The surface that this binder covers combines exposed aromatic side chains with many aspartates and glutamates, spread over strands, loops and helices. It belongs to a DUF4253 domain-containing protein from Chitinophaga.

Target sequence: MSKVLLSFAAVTLLFSCTNFGKEVPISEQDRVLADSLHFDRSAISAIRTLTTVPLHSLGEDAGIEFEYNPKPEKYEQIRKKLRSAGYLLFKSEENYGNLPDQYAVIKSNDQFDIIRLKSTAAPNYDISNDSLLFRLHDWHNRYSLEILGAGNDWFEARIEHIPPADLEAFAREIHNFCPDIAEEGIGNVEDLVQELKDTKTLYLWWD

Starting design, a 70-residue minibinder: NNRIRRAYLFNTGLVKRFVRKQERKVEELKQSGDATEEELAEAERVLALFEQSYDEVTEEFAEFERENPQ

The two are predicted to dock like this:
């Protein structure tokens, strides 16, 4: 019974692994939605640890969308859990004030499917979805960005590891690529460099 | 307090973007002729909310600048 096969390290790992806890129950409606989208029911259960509001089909059955105000630690925990299971959790619609944002989950191992699905573009600047995807792939190849959300004319990405020597040139590259940030956002190159260092996050929009 | 100033710059730009997008939505609803009175009234209510938020953020930023002169 008290078998000595458990070391302190094994017990610590066992407690960490046993933090998978109780699966959150899903309703019949949730189960029907999961089946129609070919989602694993465990993916729906993970979503239910974040929210109790109605879940909706995203677009033409591309995934699940729901209203959510993130608690950062819980959100990141579930986002990682979903990612490891082949699902992407991201902000899919940004609202202002006391209107809640929309979040989505899609079944994909390719984060650029977020940009494809949202058809993110800036037509007033002749930036097509394909042009944006090309630029984001280039930035990813250099700095390993992680897409956190996107809409029809905006995206948000995490960029953890920009070499300090690259920061000024990258900030100027951002301003050239996104004039609305230069004009209406953080328009000073030194300020944008500091923002990238402080937040490790890039938020771009086009009007 | 450069970080706080940058947050105000970003937030002011973001709210202004929401105002402009909602202005275009209201104008499109008026021009299309397909909007119900309820749809137009709701769109105009949302615009007023965003305009109020822009005025509030701008006033807060101005107060911050007065309290934190260079």
């Amino acid at each position: 019974m008290s078998k000595v096969l458990l070391s302190f390290a094994a017990v610590t790992l066992l407690f960490s692994c046993t933090n998978f806890g109780k699966e959150v129950p899903i309703s019949e409606q949730d189960r029907v939605l999961a089946d129609s989208l070919h989602f694993d029911r465990s993916a729906i259960s993970a979503i239910r640890t974040l929210t109790t509001v109605p879940l909706h089909s995203l677009g033409e059955d591309a995934g699940i969308e729901f209203e959510y105000n993130p608690k950062p630690e819980k959100y990141e925990q579930i986002r990682k859990k979903l990612r490891s299971a082949g699902y992407l959790l991201f902000k899919s619609e940004e609202n202002y004030g006391n209107l809640p944002d929309q979040y989505a989950v899609i079944k994909s191992n390719d984060q650029f499917d977020i940009i494809r699905l949202k058809s993110t573009a800036a037509p007033n600047y002749d930036i097509s979805n394909d042009s944006l995807l090309f630029r984001l792939h280039d930035w990813h190849n250099r700095y390993s960005l992680e897409i956190l959300g996107a809409g029809n004319d905006w995206f948000e990405a995490r960029i953890e590891h920009i070499p300090p020597a690259d920061l000024e040139a990258f900030a100027r590259e951002i301003h050239n690529f996104c004039p609305d940030i230069a004009e209406e956002g953080i328009g000073n190159v030194e300020d944008l460099v500091q923002e990238l260092k402080d937040t490790k996050t890039l938020y771009l929009w086009w009007d | 307090n450069n970080r706080i100033r940058r947050a105000y710059l970003f937030n002011t730009g973001l709210v202004k973007r929401f105002v402009r997008k909602q202005e275009r939505k209201v104008e499109e609803l008026k021009q299309s002729g397909d909007a119900t009175e309820e749809e137009l009234a709701e769109a105009e209510r949302v615009l007023a909310l965003f305009e109020q938020s822009y005025d509030e953020v701008t006033e807060e930023f101005a107060e911050f600048e007065r309290e934190n002169p260079q």

Every structure here is computed, and every verdict on binding comes from a prediction about the interface, not from a measurement.

The binder's first helix makes most of the contacts. It lays F10 and L14 against the target's Y203 and W205, and points arginines and lysines at the acidic residues. The second helix reaches the target's Y96. Each step modifies the best design so far and is compared with it. Edits always name binder residues.

We begin with R6Y/V15F, both in the first helix. R6 forms salt bridges with the target's E195 and D198, and V15 rests on its Y96. The pair is expected to hurt badly and is dropped. Y6 hydrogen-bonds to the target's D191 but has no charge for salt bridges, while F15 finds no steady partner. Either loss could be responsible.

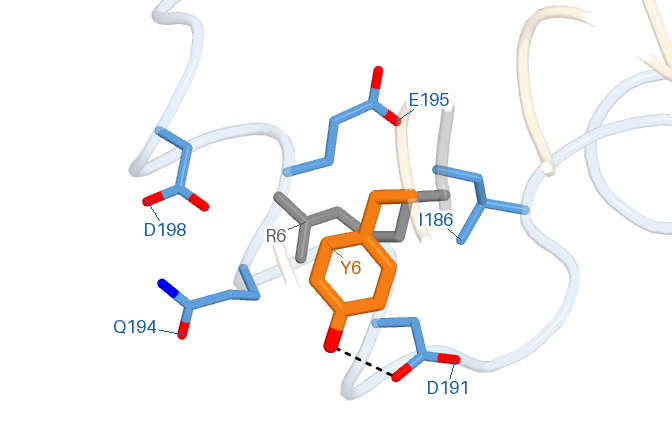
R6Y beside target D191, E195 and D198, with the old side chain gray, the new one orange and target residues blue. Here and below, any dashes link polar atoms that lie close in one sampled model; the text counts only contacts that most of the models share.

Next comes R3I, near the start of the first helix, where the arginine only grazes the target's D198. This edit is expected to help, and we keep it. Isoleucine is just as loosely engaged, but the binder's N11 and L14 now meet target Y96, while F50 leaves it. The benefit may come indirectly, from a shift in how the helix sits.

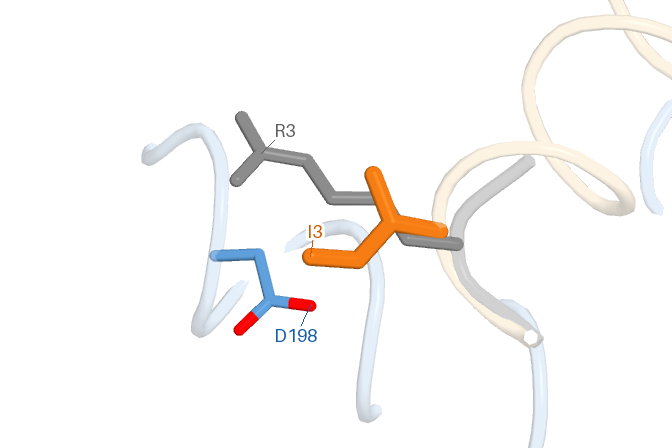
R3I near target D198.

E38A/R45Y changes the second helix, where E38 has no steady partner and R45 brushes the target's L99. The prediction is that this hurts, so it is set aside. Neither new side chain engages the target, and N11 and L14 lose their hold on target Y96. The contacts do not reveal which edit causes this.

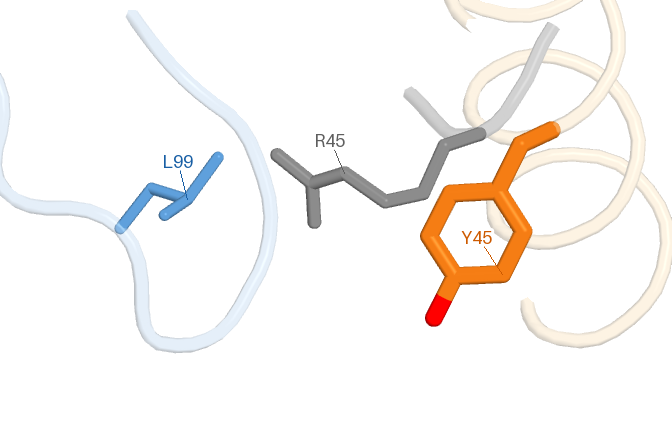
R45Y near target L99.

F64L alters a residue late in the second helix with no lasting target contact. It is expected to make little difference and is not kept. Leucine also stays out of the interface, which probably explains the tolerance, although a salt bridge appears between binder R5 and target D191.

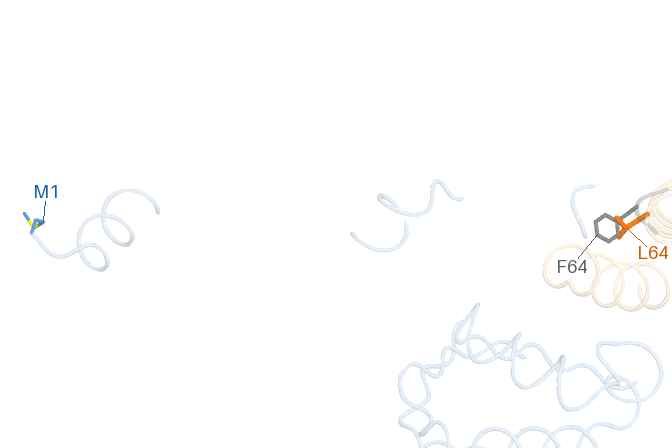
F64L, shown with target M1.

K16H replaces a first-helix lysine that forms a salt bridge with the target's E184. We expect it to hurt, so the lysine stays. Histidine hydrogen-bonds to the same glutamate, but it is shorter and mostly uncharged, probably making it a poorer partner. N11 and L14 also come away from target Y96.

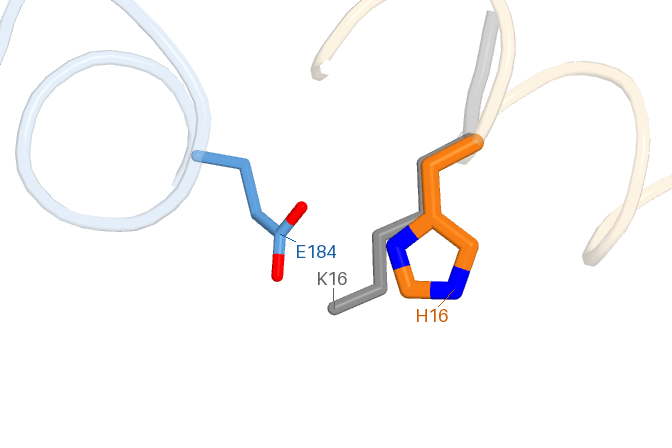
K16H beside target E184.

With L14F we turn to the middle of the interface, where the leucine lies against the target's Y96, Y203 and W205. The expected effect is roughly neutral, and leucine is retained. Phenylalanine keeps those partners and adds target E94, while binder R17 leaves target W154. The site seems to have room for a ring without rewarding it.

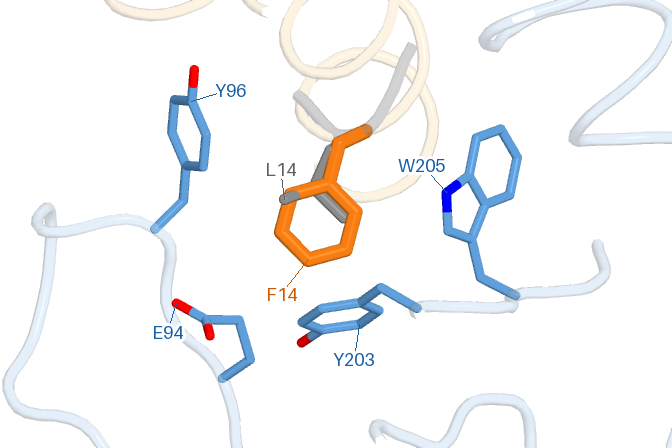
L14F among target E94, Y96, Y203 and W205.

R20P acts further along the first helix, on an arginine that bridges to the target's E184 and D207. It is expected to hurt severely and is discarded. The binder can no longer be placed with confidence, so there are no new contacts to read. Proline removes the charge and lacks the backbone NH that a helix needs, and both may matter.

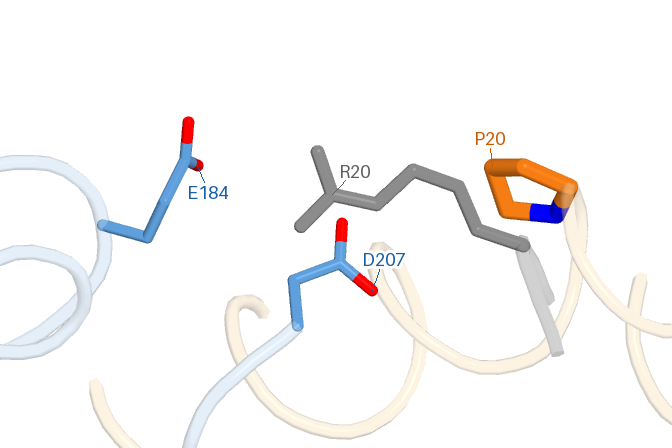
R20P with target E184 and D207.

G13P changes a first-helix glycine that scarcely reaches the target's E184 and W205. This is expected to hurt, and glycine remains. Proline does press on both residues, but F10 loses target W205 and K16 loses its salt bridge. The ring probably crowds the interface or distorts the helix, at its neighbours' expense.

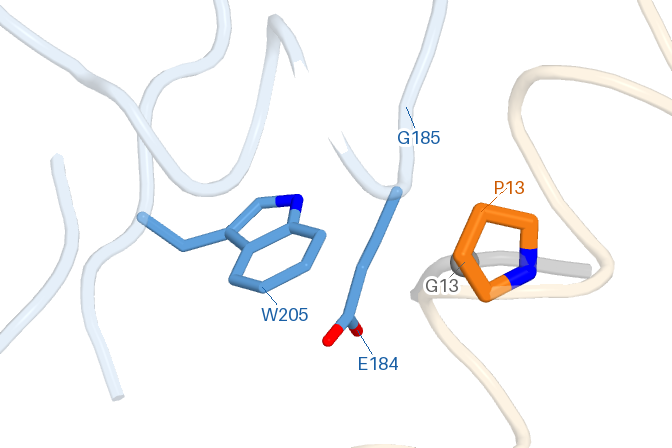
G13P next to target E184, G185 and W205.

In R6Y/A7I, the arginine paired with target E195 and D198 changes together with an alanine touching target F8. The combination is expected to hurt greatly and is rejected. Y6 lies on the target's Q194 and E195 without salt bridges, and I7 has no steady contact. Both steps containing R6Y fare poorly, which points to the lost charge, though neither isolates it.

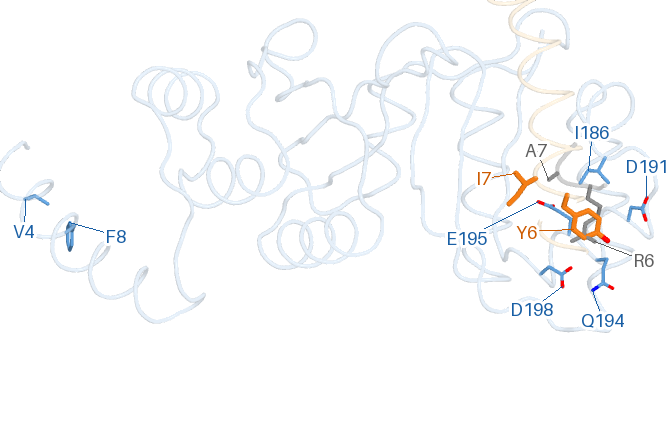
R6Y/A7I with target F8, Q194, E195 and D198.

R20Q/S53D involves both helices. R20 pairs with target E184 and D207, while S53 hydrogen-bonds to target K3 and N98 and rests on Y96. Together the edits are expected to hurt, so neither is kept. Q20 hardly reaches D207, and D53 keeps the Y96 contact without the hydrogen bonds. Lost polar contacts at either position could account for the result.

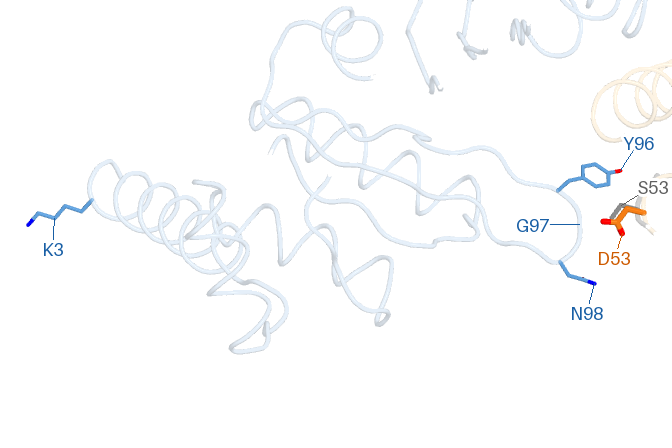
S53D near target K3, Y96 and N98.

L9H/R20I replaces a first-helix leucine that skims the target's E184, G185 and D191, along with the arginine bridging E184 and D207. We expect this to hurt a great deal, and the design is dropped. The binder adopts a different pose, with H9 on target T199 and I20 unengaged. R20 may help fix the helix in place, although L9H could also drive the move.

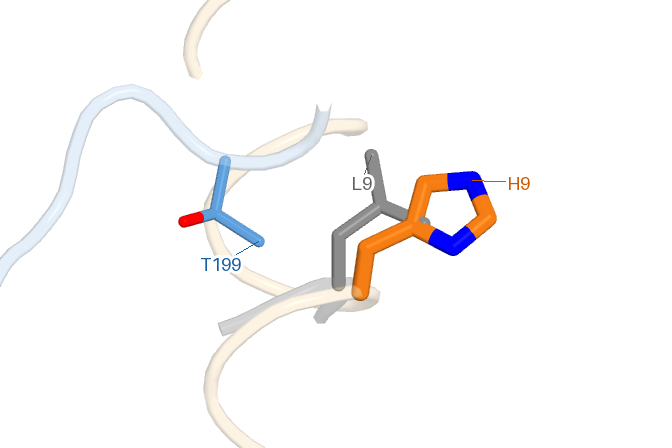
L9H near target T199, with the old binder laid onto the new pose.

Now consider R17H in the first helix. The arginine forms a salt bridge with target D153 and lies against W154 and W205. The edit is expected to help and joins the best design so far. Histidine hydrogen-bonds to both D153 and D207 of the target, and sits against them and W205. A compact polar ring seems to fit here better than a long charged chain, even between acids.

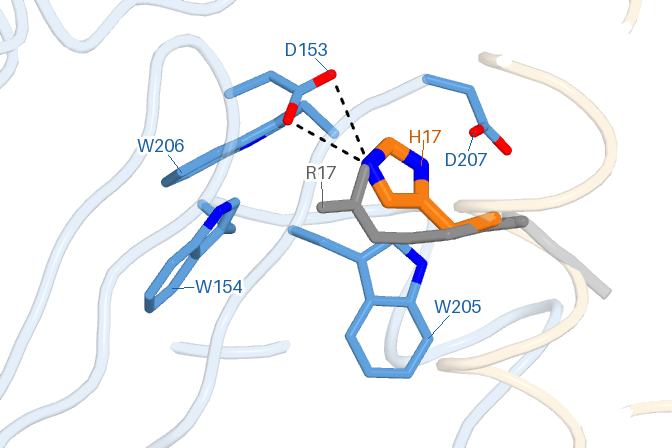
R17H among target D153, W154, W205 and D207.

R6K/F10Y makes two conservative substitutions. R6 bridges to target E195 and D198, and F10 nestles against target I186, Y203 and W205. A large loss is expected, so both are left behind. K6 pairs with target D191 instead, while Y10 keeps the packing and adds a hydrogen bond to the Y203 backbone. Lysine may lack arginine's reach, or the hydroxyl may be costly to bury.

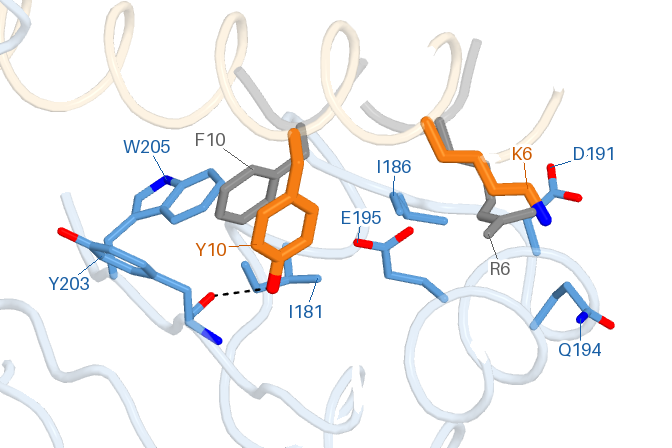
R6K/F10Y with target I186, D191, E195, Y203 and W205.

In K21S/E51Q, the first-helix lysine has a hydrogen bond to target N152 and a salt bridge to D153, whereas the second-helix glutamate has no steady partner. This pair is expected to help and is carried forward. S21 hydrogen-bonds to D153, binder R24 picks up a salt bridge to it, and Q51 stays unengaged. Serine may make room for R24, or losing a negative charge may suit this acidic target.

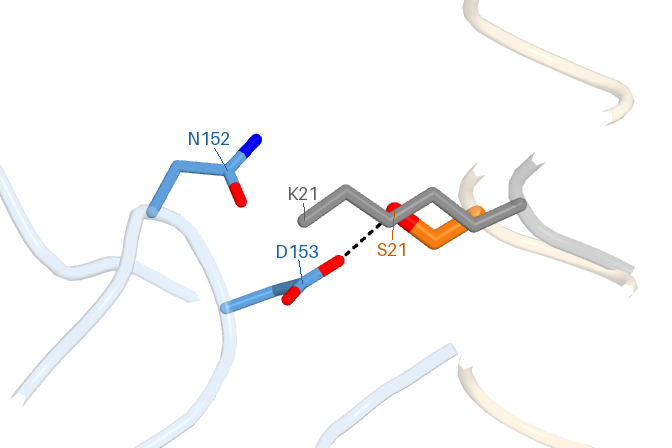
K21S beside target N152 and D153.

G13A/H17R enlarges the glycine that grazes target E184 and W205, and replaces the histidine bonded to target D153 and D207. It is expected to hurt considerably, so neither edit stays. A13 presses on E184 and W205, and R17 bridges to both aspartates, but binder N11 loses target Y96. The earlier preference for histidine may explain part of this, and crowding at position 13 may add to it.

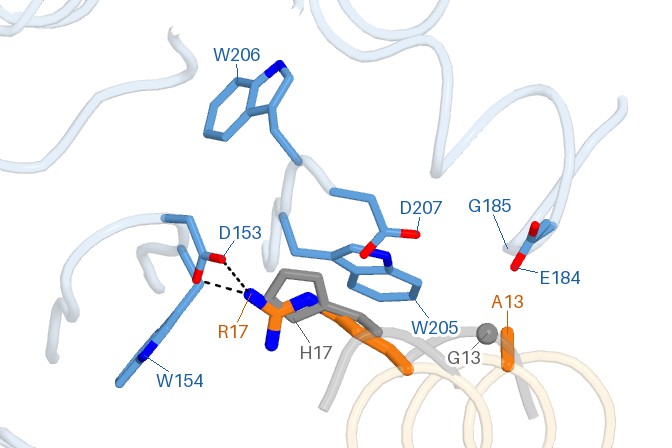
G13A/H17R with target D153, E184, W205 and D207.

V15M lengthens a first-helix side chain that rests on the target's Y96. The change is expected to hurt, and we keep valine. Methionine still touches Y96, but binder S53 no longer does. As with the earlier phenylalanine, a larger side chain may fit poorly where both helices meet this tyrosine.

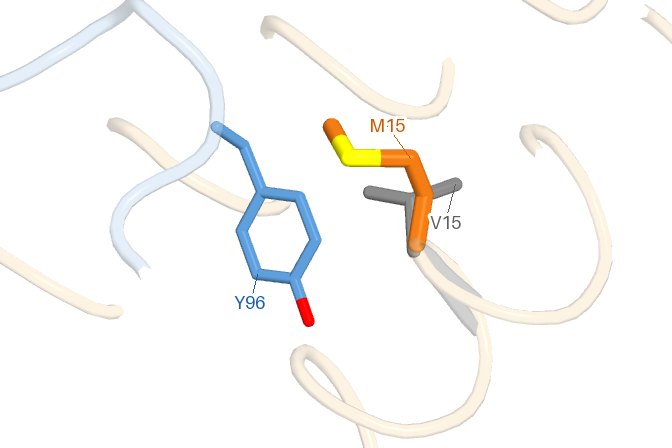
V15M against target Y96.

L9I/F18L changes two hydrophobic residues of the first helix. L9 only brushes target E184, G185 and I186, while F18 lies on target E94 and W154. The pair is expected to help and is kept. I9 settles against I186, L18 meets target E94 and N95, and binder R24 gains a salt bridge to target D207, although N11 loses its hydrogen bond to Y96. A better fit of shapes is plausible, but neither edit can be credited alone.

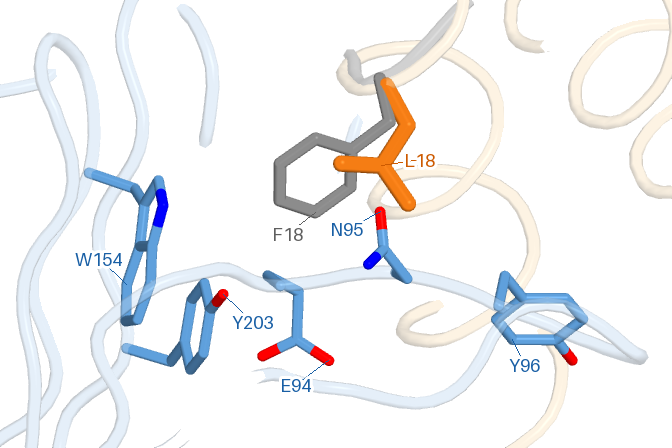
F18L among target E94, N95, Y96 and W154.

The best design overall carries R3I/L9I/R17H/F18L/K21S/E51Q. It is predicted to bind far better than the starting design, with a confidently modelled interface.

Final sequence: NNIIRRAYIFNTGLVKHLVRSQERKVEELKQSGDATEEELAEAERVLALFQQSYDEVTEEFAEFERENPQ

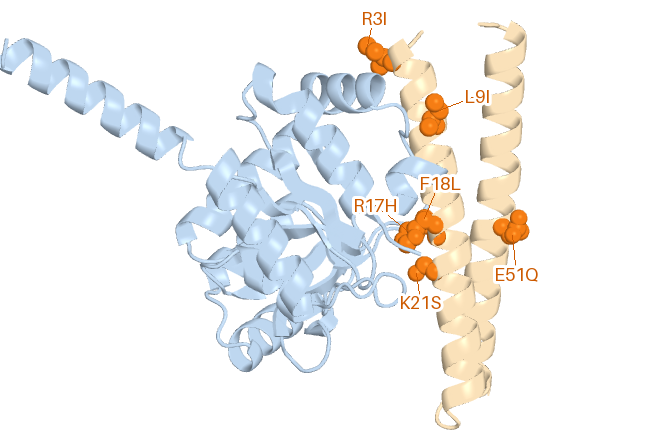
The whole final complex, with the target pale blue, the binder pale orange and side chains that differ from the start as orange spheres.

For this target, the predictions favor a helix with a hydrophobic centre and well-placed positive charges around it. Binder F10 and L14 cover target Y203 and W205, with phenylalanine tolerated at 14. Valine suits position 15 against target Y96. Isoleucine at 9 and leucine at 18, favored as a pair, extend the packing to target I186, E94 and N95. From the second helix, V46, F50 and S53 contact the target's loop around Y96 and L99.

Among the charges, the predictions favor arginine at 6 for target E195 and D198, lysine at 16 for E184, and arginine at 20 for D207, with R24 reaching D153 and D207. The evidence for position 6 comes entirely from paired edits. Not every acid calls for a positive partner, however. Histidine is preferred at 17, and serine at 21 is favored together with Q51. Isoleucine is also preferred to arginine at the peripheral position 3.

The predictions argue against proline in the contact helix, anything larger than glycine at 13, extra bulk at 15, and giving up the salt bridges at 6, 16 and 20. They also caution against judging an edit by its own new contacts, since a side chain can gain one while its neighbours lose theirs.